Scientist: The target is a type 2 mannose-6-phosphate isomerase from Actinomycetes, and the binder is a 63-residue minibinder.

Target sequence: MSNQHGAGSVTESQMRDGDSKRPGHTPDDYALGDRNPAEDIFVAERPWGAFQQFVSNEQVTVKIITVHPGHRLSLQRHDHRGEMWQVLDVPIDITVDDRAWTAAPGETVWVPRGSTHRMGNSGSRPGRLLEVAFGHFDEEDIERLQDDYARCDEEQ

Starting binder: MEKPRIRVSRRQFLRLVNEFGRILREDYPEISEEELAHIQRKISVVMDLILEEVLPDLEEEQQ

A model of the two together, with the target as the first chain:
Amino acid sequence: MSNQHGAGSVTESQMRDGDSKRPGHTPDDYALGDRNPAEDIFVAERPWGAFQQFVSNEQVTVKIITVHPGHRLSLQRHDHRGEMWQVLDVPIDITVDDRAWTAAPGETVWVPRGSTHRMGNSGSRPGRLLEVAFGHFDEEDIERLQDDYARCDEEQ
Amino acid sequence: MEKPRIRVSRRQFLRLVNEFGRILREDYPEISEEELAHIQRKISVVMDLILEEVLPDLEEEQQ
């Protein structure tokens, strides 16, 4: 299990360990490729699916998000963080501000800072997205505008 | 497993690093060249790791 969760909803799973320096790790040991990122990988389960986080620091987060069929994440906004999504396997329902559409595999979505955004899966199989985010990561910067998942998905 | 196969080509997946860098320069003009290069390298290493763990089943993109 790797570092802390990058999304605010997962900061509770031992977030404190993520900022510790690794005594045996030196920058020069991995100048051509950073082998230590594998030690930071973890999976977090959620009612809508799961995400696997590969890196998170003050400026960058990389995750693969899995959304179960029939589920969607909360509608959120971050004022200090922008995100790029790439749909990896099945079509995923995308909301960014007042636009909503179904993104096909290979499609890239840019979510500017301050935009409201959501991903969902109205298909029949689990779907995955790559999320690469840049900016200032602050749990208080997360605004959940609508959250069907905390209310037992059956209530959509 | 039960998850669908990845439908993104290896080339598309790895090119994301350059696309992200371009957007960062546009949306975060205060970012230094050194900081941008560092971020892109970190993401590139993680993308390579994802290819080892997630995409071993990736089919040839030539089709």

What is the site like?

Colleague: It is mostly a face of beta strands, with the target's Phe54, Val60, Met84, Trp110, Leu130, Val132 and Phe134, and Leu88 in a loop. The binder covers it with two helices and an N-terminal loop. All structures and outcomes here come from computation, and none has been measured. Each design is compared with the best so far, the reference, which is initially the starting binder.

Scientist: What happens with isoleucine in place of the binder's Met47?

Colleague: Predicted affinity increases greatly, and this design becomes the reference. Met47, in the second helix, lies against the target's Leu130, whereas isoleucine makes no steady target contact. The binder also loses contacts with the target's Gln86 and Trp110 and a hydrogen bond to its Gln59. The contacts don't explain the gain.

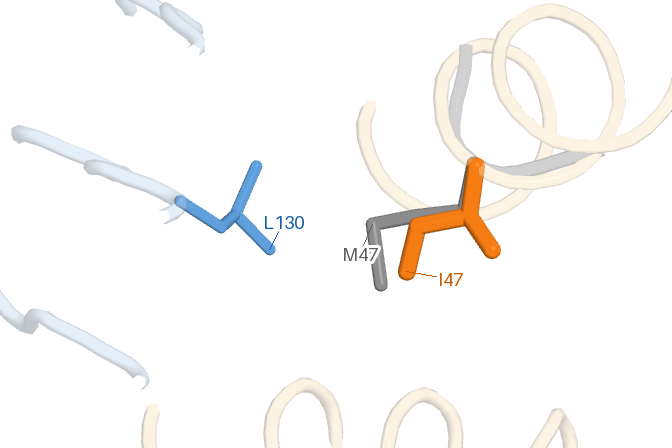
Isoleucine in place of the binder's Met47 near the target's Leu130, with the old side chain gray, the new one orange and target residues blue. In every panel, a dashed line is a polar contact in that particular model; some don't hold up in repeat predictions, and the text doesn't count them.

Scientist: With Ile47 carried forward, what about serine in place of the binder's Lys42?

Colleague: Predicted binding is much weaker. Lys42, also in the second helix, rests against the target's Leu32, and with serine the binder can't be placed reliably. Lysine's long hydrocarbon stem may supply a nonpolar contact beyond serine's reach.

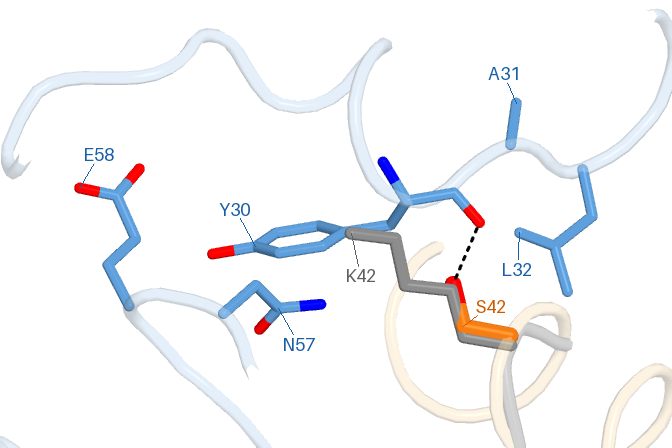
Serine in place of the binder's Lys42, with the target's Tyr30, Ala31, Leu32, Asn57 and Glu58.

Scientist: And serine in place of the binder's Ile39?

Colleague: That is computed to be strongly unfavorable. Ile39, in the same helix, meets the target's Val60 and Phe134, while serine only grazes Gln59 and Val60. The binder shifts: its Ile43 picks up the target's Val60, but its Phe20 loses the target's Trp110 and Ala133, and its Lys42 loses the target's Leu32. A small polar group probably leaves this hydrophobic patch underfilled.

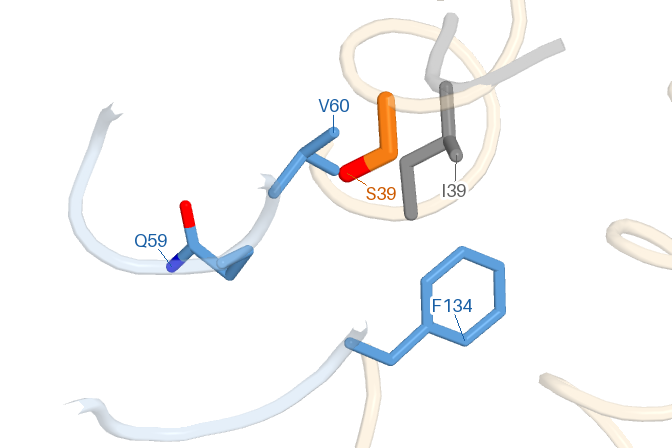
Serine in place of the binder's Ile39, with the target's Gln59, Val60 and Phe134.

Scientist: How does isoleucine in place of the binder's Leu16 fare?

Colleague: It underperforms badly in silico. From the first helix, Leu16 contacts the target's Met84, Gln86, Thr108 and Leu130; the mutation leaves the binding geometry uncertain. The two side chains are equally large and similarly nonpolar, so shape likely matters, with isoleucine branching closer to the backbone.

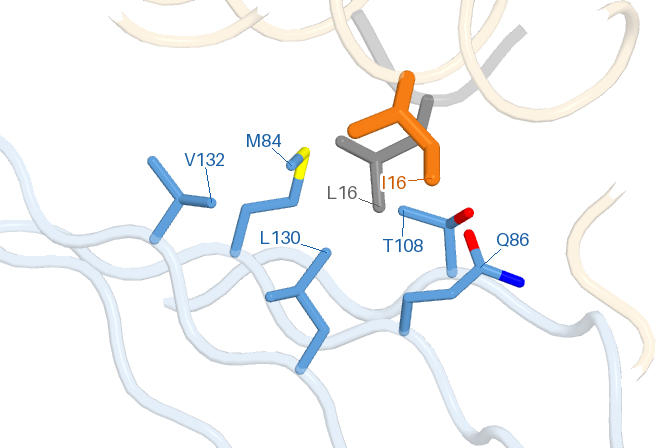
Isoleucine in place of the binder's Leu16, with the target's Met84, Gln86, Thr108, Leu130 and Val132.

Scientist: What does proline in place of the binder's Ile39 do?

Colleague: Predicted affinity decreases sharply. Where isoleucine meets the target's Val60 and Phe134, proline gives no dependable complex. Like serine, it has less reach toward that patch, and it may also distort the helix because it lacks a backbone amide hydrogen.

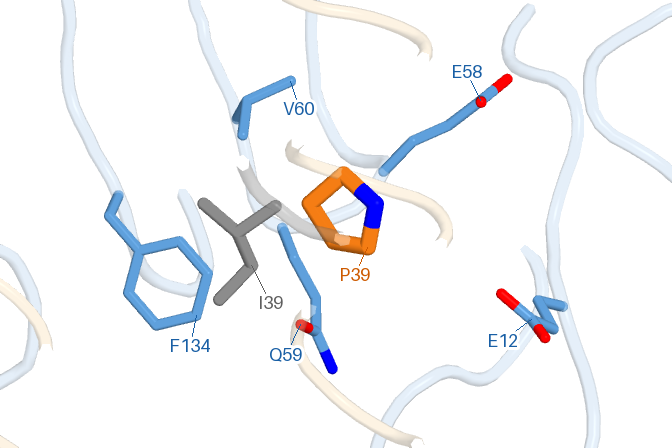
Proline in place of the binder's Ile39, with the target's Glu12, Glu58, Gln59, Val60 and Phe134.

Scientist: What about isoleucine in place of the binder's Tyr28?

Colleague: The design falls far below the reference in predicted affinity. Tyr28, in the loop between the helices, lies against the target's Arg113 and Phe134 and hydrogen-bonds to the backbone of Gly82 and Phe134. With isoleucine, no trustworthy arrangement emerges. Losing both the flat ring and its hydroxyl is a plausible cause.

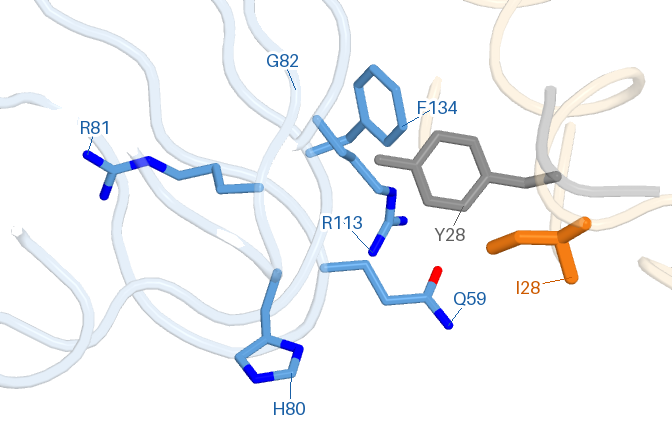
Isoleucine in place of the binder's Tyr28, with the target's Gln59, His80, Arg81, Gly82, Arg113 and Phe134.

Scientist: And serine in place of the binder's Phe13?

Colleague: Much weaker binding is predicted. Phe13, in the first helix, covers the target's Leu88 and Leu130, and with serine the binder's position is unresolved. Those leucines presumably need a large nonpolar partner.

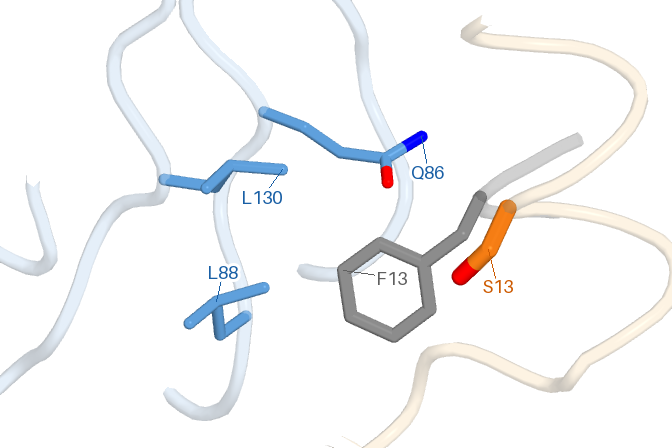
Serine in place of the binder's Phe13, with the target's Gln86, Leu88 and Leu130.

Scientist: How about tyrosine in place of the binder's Phe13?

Colleague: This mutation is also computed to be highly unfavorable. The ring that meets the target's Leu88 and Leu130 gains only a hydroxyl, yet the complex becomes uncertain. That suggests little tolerance for polarity or extra length here.

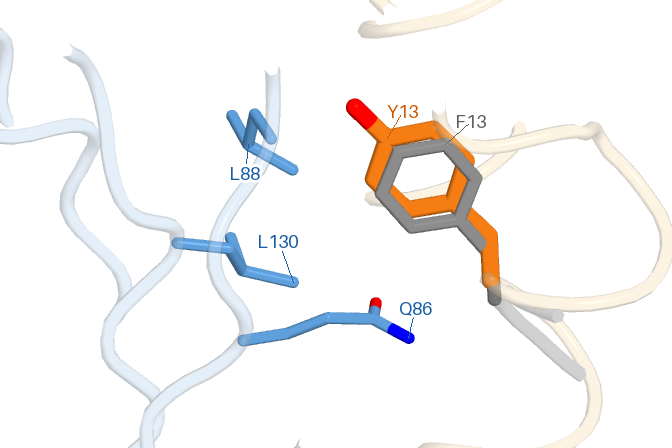
Tyrosine in place of the binder's Phe13, laid onto the earlier design's pose, with the target's Gln86, Leu88 and Leu130.

Scientist: What comes of asparagine in place of the binder's Glu19?

Colleague: A large decrease in predicted affinity. Glu19, in the first helix, touches the target's Met84, and the asparagine design has no reliable placement. The shorter side chain may miss the methionine, and asparagine also favors helices less than glutamate does.

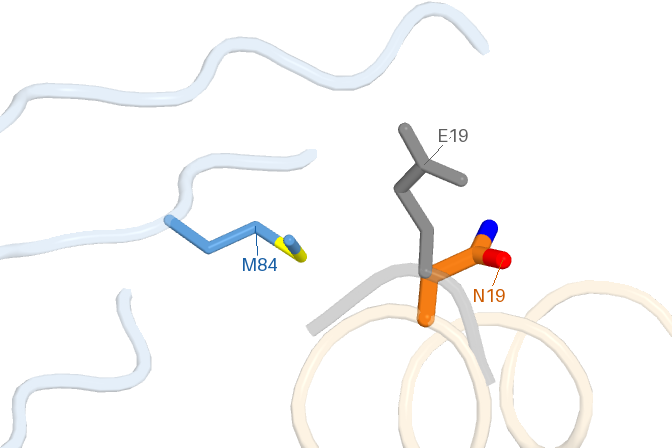
Asparagine in place of the binder's Glu19, with the target's Met84.

Scientist: And isoleucine in place of the binder's Leu49?

Colleague: Predicted binding is about the same, so the reference stays. Leu49, in the second helix, contacts the target's Pro37, while isoleucine just brushes Phe54. The binder's Lys42 also loses the target's Leu32. Neither lost contact seems essential, so that contact alone may not explain the effect of serine at position 42.

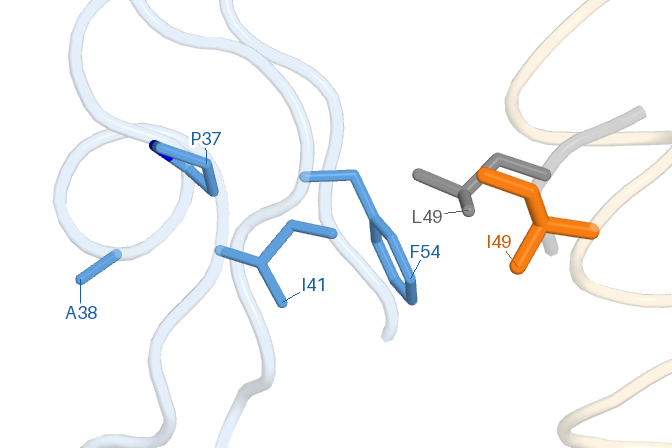
Isoleucine in place of the binder's Leu49, with the target's Pro37, Ala38, Ile41 and Phe54.

Scientist: What happens with valine in place of the binder's Gln12?

Colleague: In silico it underperforms by a wide margin. Gln12, in the first helix, hydrogen-bonds through its backbone to the target's Gln86; with valine, how the binder sits is unclear. Valine keeps the same backbone atoms, so the effect may be indirect, with its branched side chain disturbing the helix.

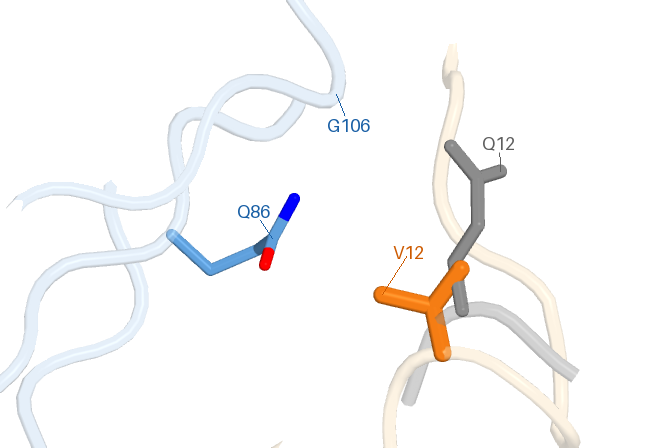
Valine in place of the binder's Gln12, with the target's Gln86 and Gly106.

Scientist: What about glutamate in place of the binder's Leu58?

Colleague: Predicted binding is stronger, and this design, with Ile47 and Glu58, becomes the reference. Neither side chain at this position in the C-terminal tail contacts the target steadily. Elsewhere, the binder's Val8 regains the target's Gln86, while its Pro4 loses the target's Asp89, Val90 and Arg125. A charged residue may suit an exposed tail, but the contacts offer no clear explanation.

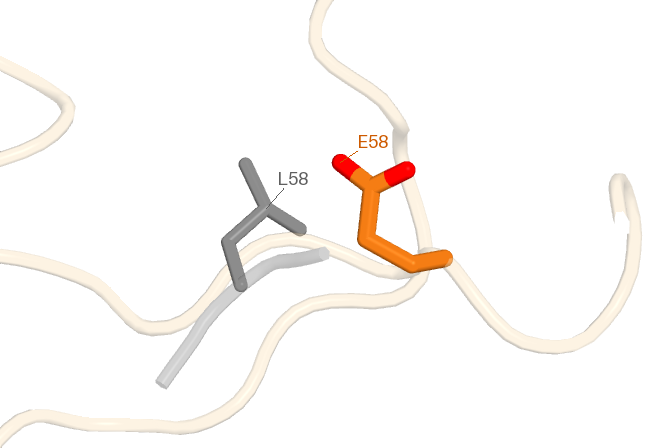
Glutamate in place of the binder's Leu58, with the old binder laid onto the new pose and no target residue close enough to draw.

Scientist: How does histidine in place of the binder's Phe13 compare?

Colleague: Its predicted affinity decreases steeply. Phenylalanine's fit against the target's Leu88 and Leu130 gives way to an ill-defined complex. Serine, tyrosine and histidine differ in size but all add polarity, which suggests this spot needs a purely nonpolar side chain.

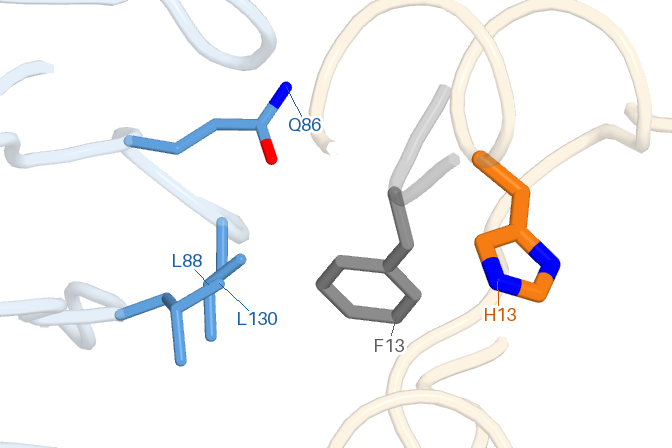
Histidine in place of the binder's Phe13, laid onto the earlier design's pose, with the target's Gln86, Leu88 and Leu130.

Scientist: And phenylalanine in place of the binder's Tyr28?

Colleague: That is computed to be unfavorable. The ring still meets the target's Arg113 and Phe134 and adds Gly135, but the hydrogen bond to Phe134's backbone is gone. The binder shifts, its Val8 losing the target's Gln86, its Pro4 regaining the target's Asp89, and its Lys3 touching the target's like-charged Arg128. The decline is milder than isoleucine's, so ring and hydroxyl probably both contribute.

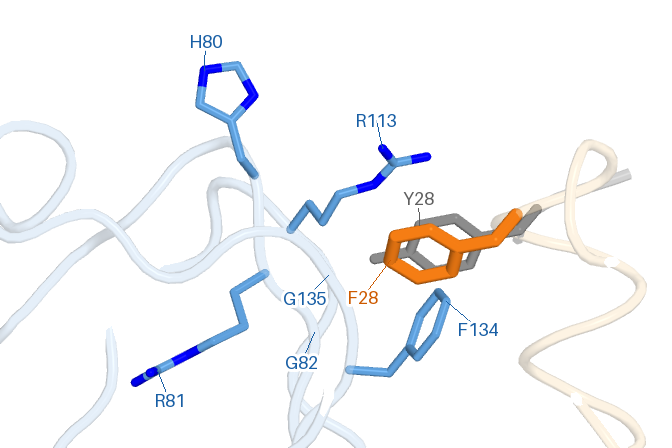
Phenylalanine in place of the binder's Tyr28, with the target's His80, Arg81, Gly82, Arg113, Phe134 and Gly135.

Scientist: What does serine in place of the binder's Ile43 do?

Colleague: It makes predicted binding far weaker. Ile43, in the second helix, sits against the target's Val132, and the serine design has no well-determined position. Removing hydrophobic bulk probably leaves a gap over the strands.

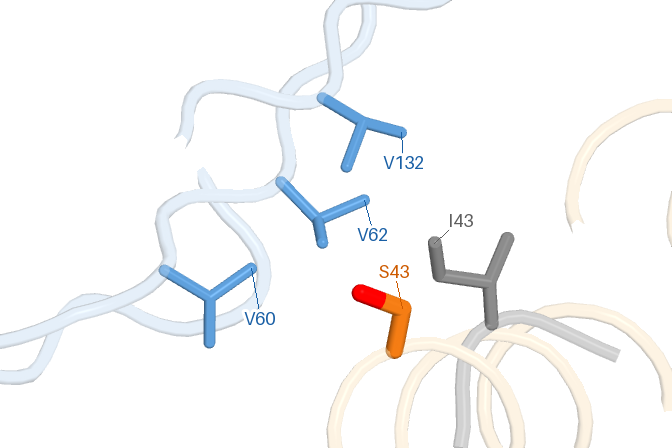
Serine in place of the binder's Ile43, with the target's Val60, Val62 and Val132.

Scientist: How about lysine in place of the binder's Leu16?

Colleague: The design greatly underperforms the reference in silico. Leucine contacts the target's Met84, Gln86 and Leu130, while lysine leaves the arrangement in doubt. Burying a charge there would be costly. Together with the isoleucine result, this points to a need for both leucine's shape and its nonpolar character.

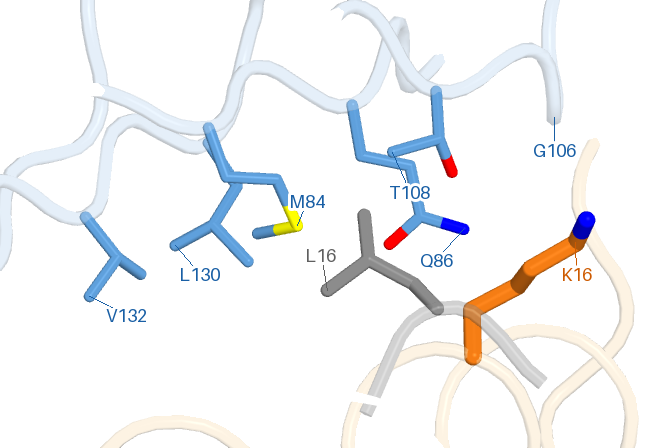
Lysine in place of the binder's Leu16, with the target's Met84, Gln86, Gly106, Thr108, Leu130 and Val132.

Scientist: And serine in place of the binder's Val8?

Colleague: Predicted affinity decreases a great deal. Val8, in the N-terminal loop, nestles against the target's Gln86 and Leu88, and with serine no convincing complex is found. Valine may help hold this loop where the binder's neighboring Arg7 makes a backbone hydrogen bond with the target's Leu88.

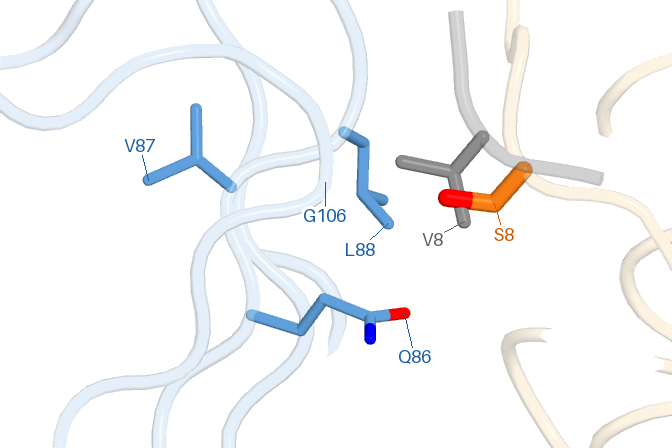
Serine in place of the binder's Val8, with the target's Gln86, Val87, Leu88 and Gly106.

Scientist: What about valine in place of the binder's Ile43?

Colleague: The mutation is computed to be very unfavorable. Valine touches the target's Val132 just as isoleucine does, so the contacts don't account for it. Since valine and serine are both smaller, the position may need isoleucine's full volume.

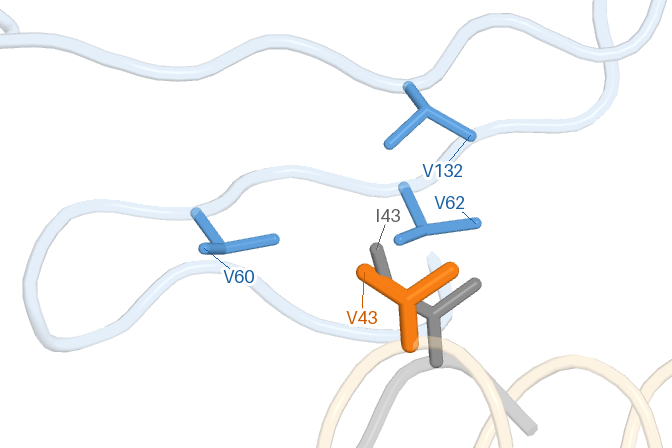
Valine in place of the binder's Ile43, with the target's Val60, Val62 and Val132.

Scientist: Which design is best overall?

Colleague: The one with isoleucine in place of the binder's Met47 and glutamate in place of its Leu58. Its predicted binding is much stronger than the starting binder's, and its interface is modelled with confidence, though neither new side chain makes steady target contact.

Final binder: MEKPRIRVSRRQFLRLVNEFGRILREDYPEISEEELAHIQRKISVVIDLILEEVLPDEEEEQQ

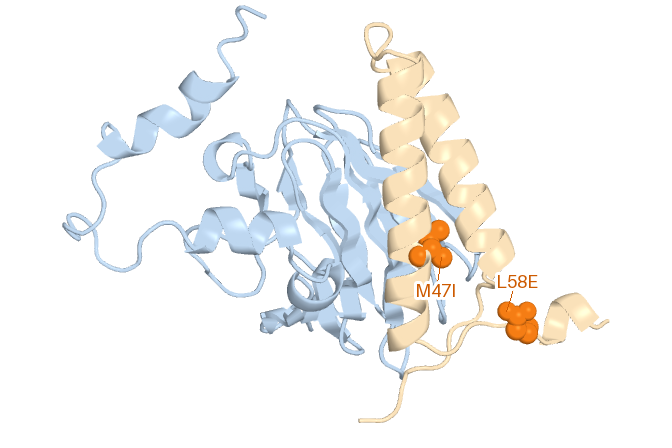
The whole final complex, with the target pale blue, the binder pale orange and the side chains that differ from the start as orange spheres.

Scientist: So what does this target want from a binder?

Colleague: The predictions favor closely fitted nonpolar side chains over the strands. That means the binder's Val8 and Phe13 at the target's Leu88, its Leu16 at the target's Met84 and Leu130, its Ile39 at the target's Val60 and Phe134, and its Ile43 at the target's Val132. The binder's Phe20 also spans much of this face, though no mutation probes it.

At the edge, they favor tyrosine at binder position 28, with its ring against the target's Arg113 and Phe134 and its hydroxyl at the target's backbone. They also favor keeping the binder's Gln12, Glu19 and Lys42, with isoleucine at 47 and glutamate at 58, while position 49 accepts leucine or isoleucine. They disfavor polar or charged groups in the hydrophobic contacts, proline at 39, and even small changes of shape or size at 16 and 43.